Side-chain changes in a minibinder against dynein regulation protein LC7

The binder covered a mostly helical surface of the bacterial dynein regulation protein LC7. At one end, a loop serine led into a helix with accessible backbone groups. Two leucines formed a hydrophobic patch in the middle, and lysine, glutamate and arginine side chains made the far end strongly charged.

Target sequence: MNLVLEEDKLSQLGGLLTKLIKEGGASYTLLTDMAGNLICKNGEGAVDATSLAVLAAANFAATKEIARLIGEEEFSLLFHRGQKENIHFTRISPEILLIVLFKPYVSLGLLRLKVESIKKEIQRLLEE

Starting binder, 65 residues: SRIEYAQKMFRDFAIKYIENGDADNGIRYLREFRADIPEEFAGDEELITKLLALVDELIARLQAQ

Modelled complex:
Amino acid sequence: MNLVLEEDKLSQLGGLLTKLIKEGGASYTLLTDMAGNLICKNGEGAVDATSLAVLAAANFAATKEIARLIGEEEFSLLFHRGQKENIHFTRISPEILLIVLFKPYVSLGLLRLKVESIKKEIQRLLEE
Amino acid sequence: SRIEYAQKMFRDFAIKYIENGDADNGIRYLREFRADIPEEFAGDEELITKLLALVDELIARLQAQ
Repeated sequence: MNLVLEEDKLSQLGGLLTKLIKEGGASYTLLTDMAGNLICKNGEGAVDATSLAVLAAANFAATKEIARLIGEEEFSLLFHRGQKENIHFTRISPEILLIVLFKPYVSLGLLRLKVESIKKEIQRLLEE
Repeated sequence: SRIEYAQKMFRDFAIKYIENGDADNGIRYLREFRADIPEEFAGDEELITKLLALVDELIARLQAQ
């Protein structure tokens, strides 16, 4: 898998992440590969994106192994509720993970709808 | 409004699955989201009623693809 993206595609990915912020209620968004290498990010706040990418990839790998041990291919919802922020994990492809931070007053169900729609756009862009 | 925002999210979802020719997965996801609506929005009966009706309409549109 070639994860080196042209500047044009990185710009378009950034635009898709902006939609999650502007239209989907996300506070912060980031794309990483499964080794934890940050691809792009968007949103406000003092988030250490490099550390988050590494930890999110490790967390996703660990939860996928847990799913395997109990007979699941993967969990259909991977989400942590926090007092100040919620975090949602979405596998875009075997190599790419999307992380979305959002406030507790944002509906998880509505956020998931927007995430699935943006996931489709990201997949289409990467197949070009 | 909250109702308009929620309706937009469901409509935008359905549009993307129509545009990408993936009506089958769109229907599957909408049925999943539909099942969660009463609990997700408990206490707001107007929103629940309108969203259930909208989702049923969107499923029908996807089935017609």

All structures and binding outcomes described here came from a model, and none was measured.

In the starting design, binder residues Y5, A6, M9, F10 and F13 on helix 1, with F33 and F41 on helix 2, surrounded the target's L110 and L113. Binder K16, Y17, N20, D22 and Y29 faced the charged region, while binder E40 met the target's S107 at the opposite end. Each variant was compared with the parent sequence, meaning the best design up to that point, and its mutations were carried forward only if it replaced that parent.

1. Y5→V and Y17→F changed two tyrosines on binder helix 1. Y5 had hydrogen-bonded to the backbone of target E23 and rested against L110, while Y17 had lain against target K120. The pair was predicted to diminish binding, and the model could not place the variant reliably. Valine lacks the reach and hydroxyl group needed for the backbone bond, a plausible cost, although the effect of Y17→F could not be separated.

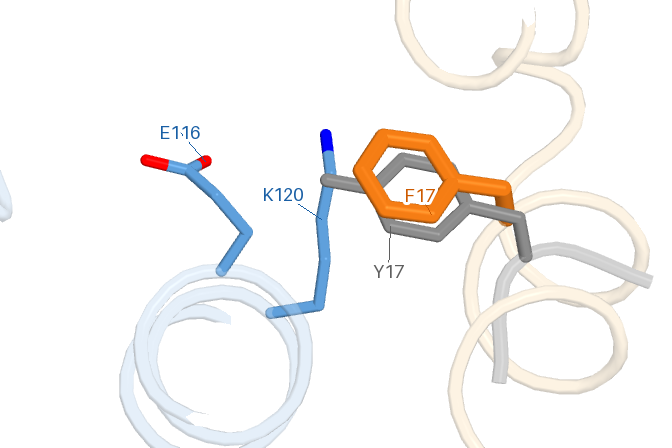
Y17→F near target E116 and K120, with the old side chain in gray, the new one in orange and target residues in blue. These views use one predicted model apiece and draw its polar contacts as dashes; only those that persist from model to model count as bonds in the text.

2. F13→Q on helix 1 was combined with E40→H on helix 2. F13 had touched target L113 and E116, and E40 had formed hydrogen bonds to target S107 and the backbone of L108 and G109. Predicted affinity decreased sharply, leaving no dependable structure of the complex. Histidine is a poor substitute for a carboxylate that accepts several hydrogen bonds, but losing the ring at position 13 may also have mattered.

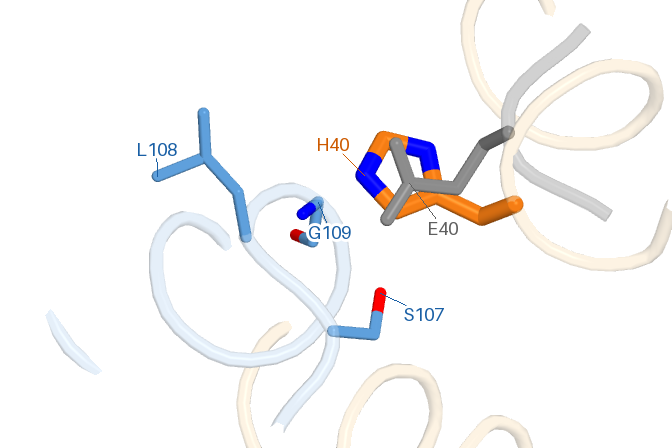
E40→H beside target S107, L108 and G109, with the variant overlaid on the parent's pose.

3. F10→V and F41→Y altered the binder's cover over the hydrophobic patch, where both phenylalanines had contacted target L110 and F10 had also reached L113. By the model, this variant was about as likely to bind as the parent sequence, which was retained. V10 only grazed the leucines, Y41 hydrogen-bonded to target S107, and binder Y5 and A6 lost contact with L110. New contacts, including binder M9 with target G24, may have offset the lost packing.

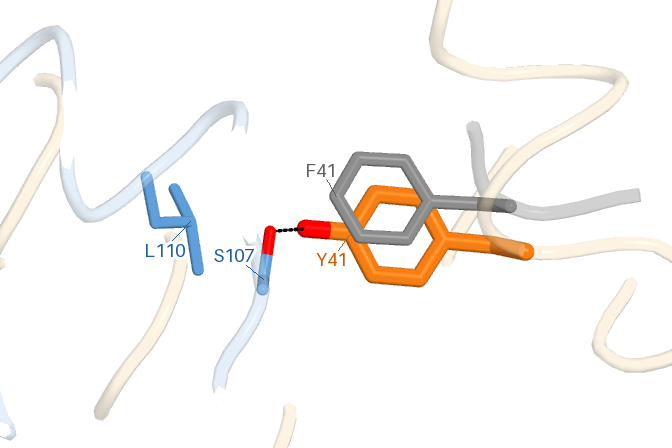
F41→Y with target S107 and L110.

4. Y5→E and K16→D put two acids on binder helix 1. Y5 had engaged target E23 and L110, while K16 had lain against target S117 and formed a salt bridge with E121. The variant was less likely to bind, by the model, and its placement was uncertain. Each new carboxylate would have sat near a target glutamate, so repulsion was a reasonable explanation at either position.

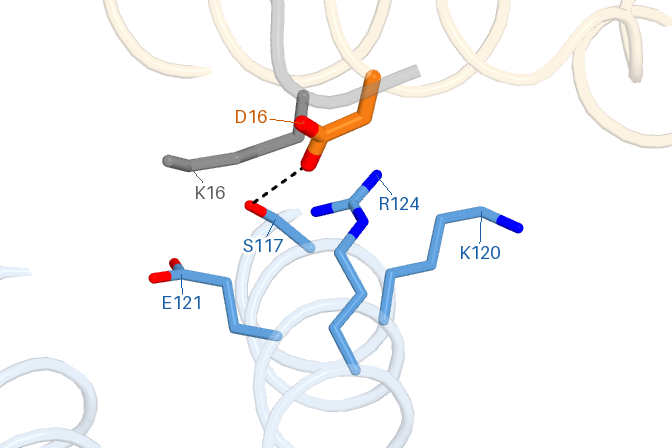
K16→D among target S117, K120, E121 and R124.

5. K16→S and N20→E replaced the binder lysine that paired with target E121 and the asparagine that leaned on target K120. Predicted affinity was essentially unchanged, and neither mutation was kept. S16 still touched target S117 but lost E121, whereas E20 kept the K120 contact and formed a salt bridge with target R124. One ion pair may have compensated for the other, or neither may have contributed much.

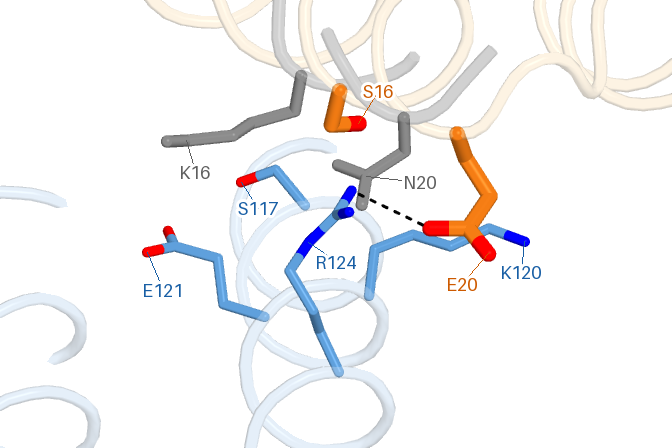
K16→S and N20→E facing target S117, K120, E121 and R124.

6. F10→W and F41→Q replaced the binder rings that shared target L110, with F10 also touching L113. These mutations were predicted to diminish binding greatly, and no trustworthy arrangement emerged. Tryptophan may have been too bulky for the space above the leucines, while glutamine removed an aromatic surface that tyrosine had preserved in variant 3. Either could have been responsible.

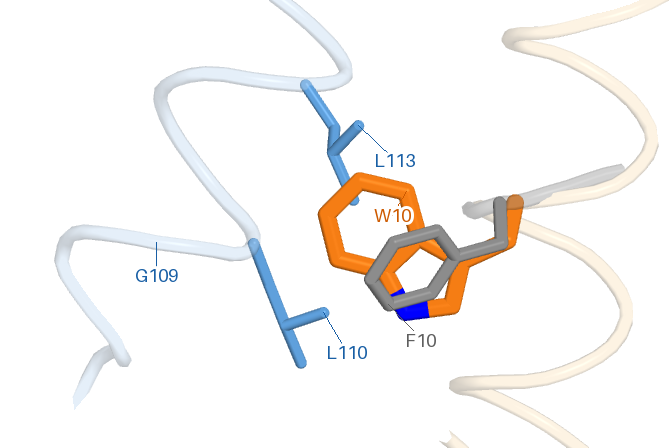
F10→W near target G109, L110 and L113, with the variant superimposed on the parent's pose.

7. E40→W alone exchanged the binder glutamate that hydrogen-bonded to target S107 and the backbone of L108 and G109. Predicted affinity decreased. No new contacts could be assigned with confidence, but the loss belonged to this one position. Backbone NH groups at the start of a helix lack partners within it, and a carboxylate can cap them in a way that an indole ring cannot, which probably explained the result.

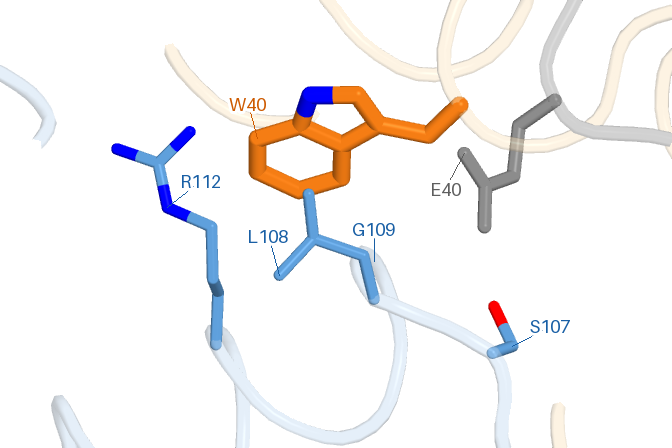
E40→W with target S107, L108, G109 and R112.

8. K16→D was paired with N20→Q on binder helix 1. The lysine had contacted target S117 and E121, and the asparagine had contacted target K120. The model rated this variant less likely to bind and gave it no well-defined position. Both variants containing D16 had now lost ground, consistent with repulsion from target E121, although each carried a second mutation.

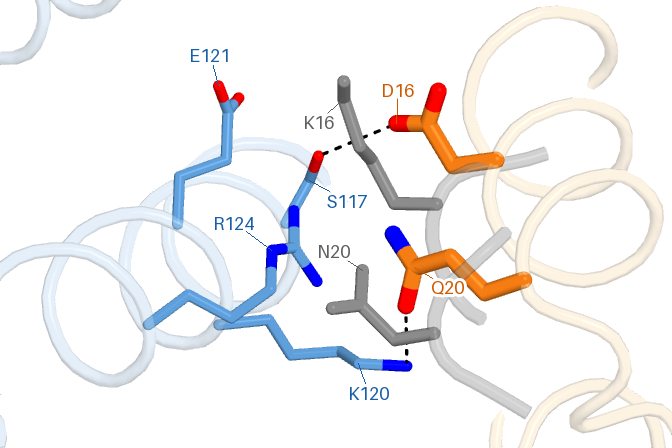
K16→D and N20→Q opposite target S117, K120, E121 and R124.

9. Y5→E and N20→Q changed opposite ends of binder helix 1, where Y5 had met target E23 and L110 and N20 had met target K120. A decrease in predicted affinity followed, with the interface unresolved. Every replacement of Y5 had accompanied a loss, suggesting that its ring and backbone hydrogen bond were useful, though none was tested alone.

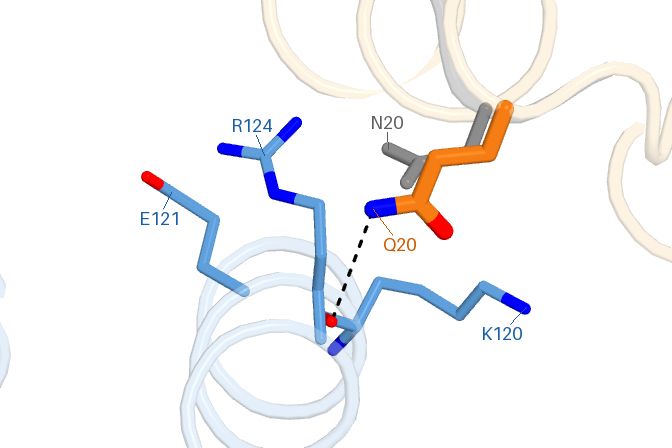
N20→Q near target K120, E121 and R124.

10. Y29→M replaced a tyrosine on binder helix 2 that had rested against target E116. This single mutation was predicted to boost binding greatly, and the variant became the parent sequence. M29 kept the E116 contact, and binder M9 gained one with target L113. A slimmer, flexible side chain may have let the helices settle more closely on the target, but the small change in contacts did not fully explain so large a gain.

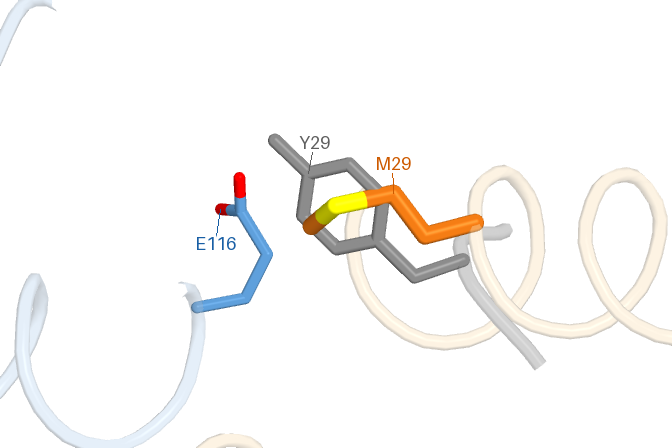
Y29→M beside target E116.

11. F10→A and N20→Q were made on helix 1 of the new parent, in which F10 touched target L113, and N20 touched target K120 and hydrogen-bonded to R124. Predicted affinity increased, and both mutations were carried forward. A10 hardly reached L113, while Q20 kept both contacts. Binder F33 shifted from target R112 onto G109 and L110, and binder K16 lost its salt bridge. Removing the ring may have made room for F33, although the gain could not be assigned to either mutation.

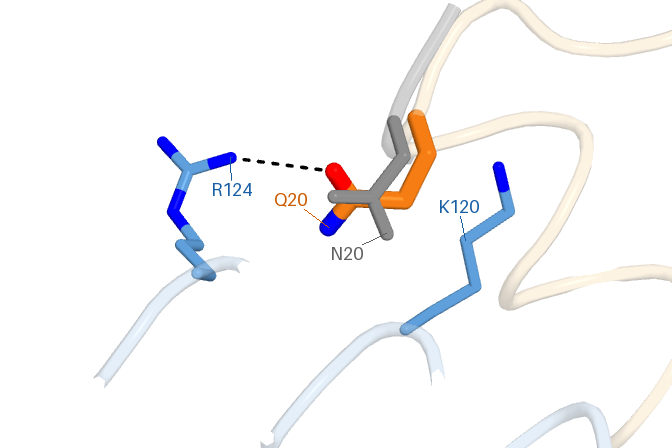
N20→Q with target K120 and R124.

12. A6→M and A10→I enlarged two alanines on binder helix 1. A6 had sat against target L110, and A10 had just brushed L113. By the model, the variant was less likely to bind. Both new side chains reached L110, but binder Y5 lost that leucine, M9 lost target K114 and F13 lost target E116. The added bulk seemed to displace existing packing, a cost that the restored salt bridge from binder K16 apparently did not repay.

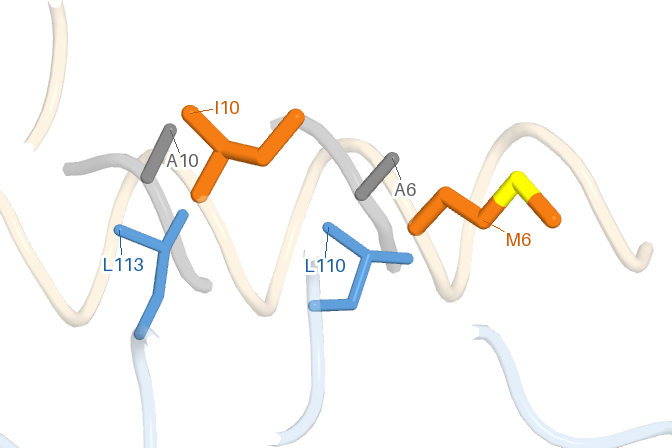
A6→M and A10→I over target L110 and L113.

13. I15→D placed an acid at a position on binder helix 1 that had made no consistent contact with the target. Predicted affinity stayed about level, so the parent sequence remained. D15 found no steady partner either, although neighboring K16 came near the like-charged target R124. The position probably tolerated the change because it lay outside the interface.

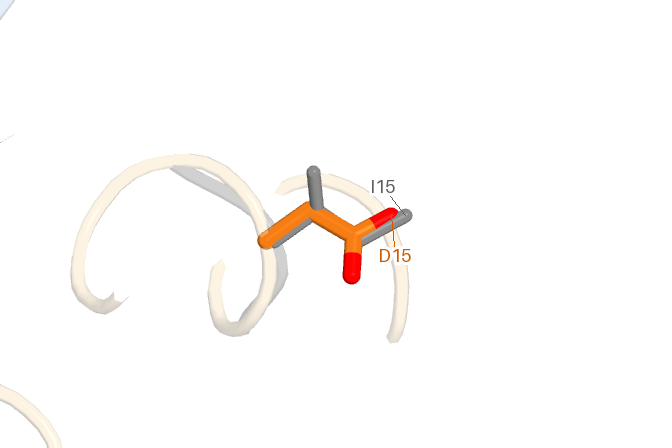
I15→D, with no target residue close enough to be drawn.

14. F13→H and E40→L changed the binder ring that touched target L113 and E116 and the glutamate that bonded to target S107, L108 and G109. The variant was far less likely to bind, by the model, which found no convincing way to seat it. A leucine side chain cannot accept hydrogen bonds, so loss of the helix cap was a likely cause, with an unknown contribution from histidine.

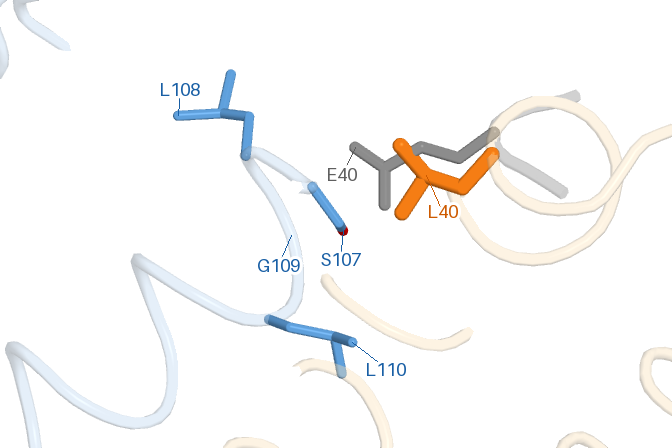
E40→L near target S107, L108, G109 and L110, with the variant laid over the parent's pose.

15. E40→Y, made alone, put an aromatic ring where the binder's carboxylate had met target S107 and the adjoining backbone. Predicted affinity decreased steeply, and the contacts could not be read reliably. Tyrosine can form hydrogen bonds, but a neutral hydroxyl on a large ring apparently could not reproduce the charge and geometry of glutamate.

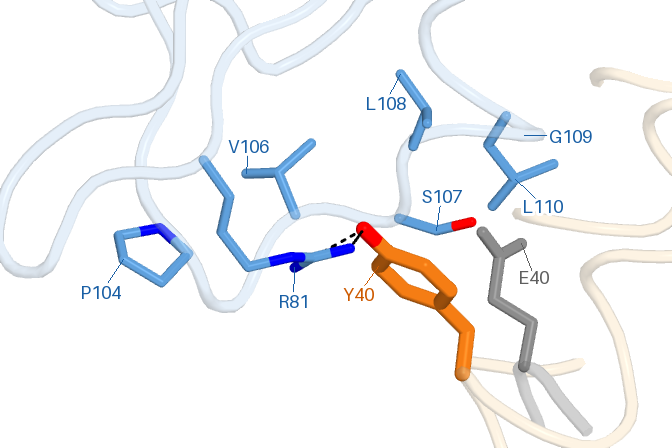
E40→Y with surrounding target residues, including R81, S107, L108 and G109.

16. E40→D shortened the binder acid that bonded to target S107, L108 and G109, while I59→L changed a helix 3 residue with no regular target contact. Together they were predicted to diminish binding. D40 lost the hydrogen bonds and only skimmed G109, and L59 stayed off the interface. Charge alone therefore seemed insufficient without glutamate's extra methylene, although an effect of L59 on the binder's fold was not excluded.

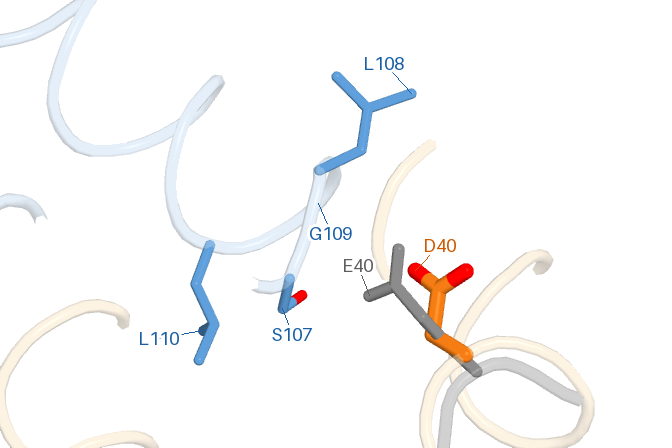
E40→D beside target S107, L108, G109 and L110.

17. A6→T and K16→Q both fell on binder helix 1. A6 had contacted target L110, and K16 had stretched across target S117, K120 and E121. The result was a large decrease in predicted affinity. T6 still touched L110 and Q16 hydrogen-bonded to S117, but binder Y17 lost its packing against target E116, as did Q20 and D22 against target K120. Either the branched threonine or the new bonds may have shifted the helix and loosened the charged end.

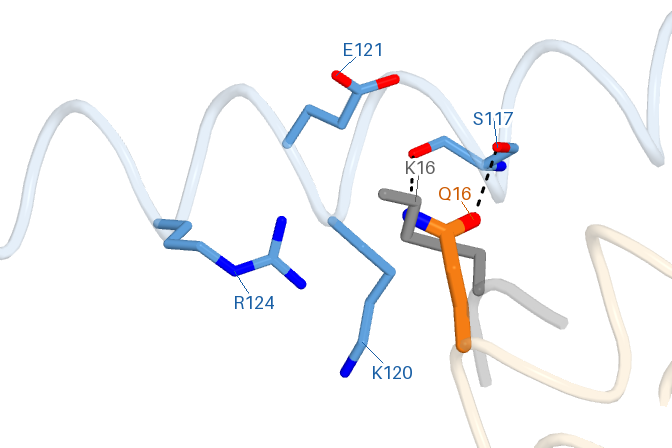
K16→Q among target S117, K120, E121 and R124.

18. L30→R replaced a leucine on binder helix 2 that had made only glancing contact with target L113. The mutation was predicted to diminish binding severely, and the model settled on no clear complex. Arginine probably forced a charge into hydrophobic surroundings, disturbing either the interface or the binder's own core. A light contact with the target was thus no guarantee that a position was free to vary.

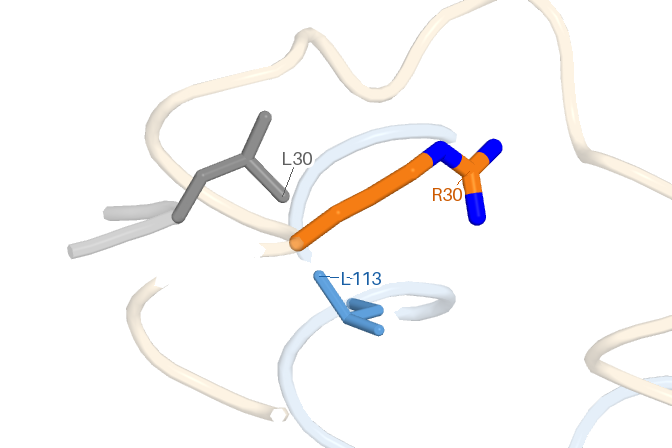
L30→R next to target L113.

19. F13→N on helix 1 was combined with D22→E in the following loop. F13 had lain against target L113 and E116, and D22 had formed a salt bridge with target K120. The variant was more likely to bind, by the model, and both mutations were kept. N13 touched target L113 and K114 and hydrogen-bonded to S117, while E22 preserved the salt bridge. Binder Y17 left K120 and bonded to the backbone of target L113. The smaller asparagine may have opened room for these polar contacts, though the longer E22 could also have helped. Earlier polar replacements of F13 had always come with loss of E40, which could have masked their effect.

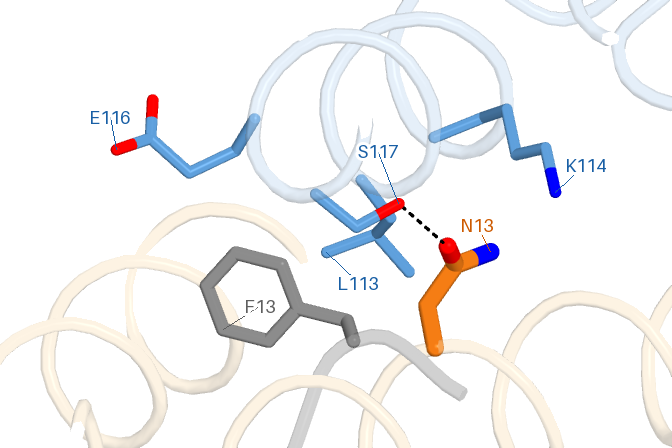
F13→N with target L113, K114, E116 and S117.

Variant 19 was the best design overall. It carried F10→A, F13→N, N20→Q, D22→E and Y29→M, and by the model it was far more likely to bind than the starting design, with a confidently predicted interface.

Final binder: SRIEYAQKMARDNAIKYIEQGEADNGIRMLREFRADIPEEFAGDEELITKLLALVDELIARLQAQ

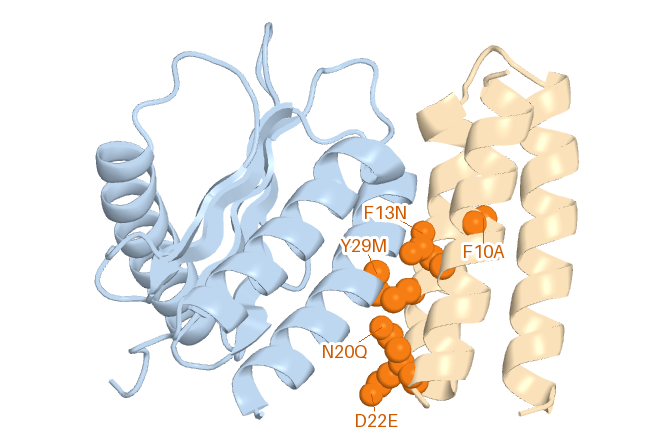
The whole final complex, with the target in pale blue, the binder in pale orange and side chains that differ from the start as orange spheres.

The predictions favored a glutamate at binder position 40, long enough to reach target S107 and the backbone at the start of the adjoining helix. Every variant lacking it fared worse, including the one with aspartate. Over target L110 and L113, the favored surface was hydrophobic, built from binder Y5, M9, L30, F33 and F41, with Y5 also bonding to the backbone of target E23 and small alanines at positions 6 and 10. Methionine at position 29, against target R112 and E116, gave the only predicted gain traceable to a single mutation.

Toward the charged end, the predictions favored polar side chains matched to their partners: binder N13 at target S117, Y17 at the L113 backbone, Q20 beside K120 and R124, and an acid at position 22 paired with K120. They disfavored arginine at position 30 and aromatic rings at 40. On the weaker evidence of paired mutations, they also disfavored replacing Y5, enlarging A6, and placing tryptophan at 10, aspartate or glutamine at 16, or glutamine at 41.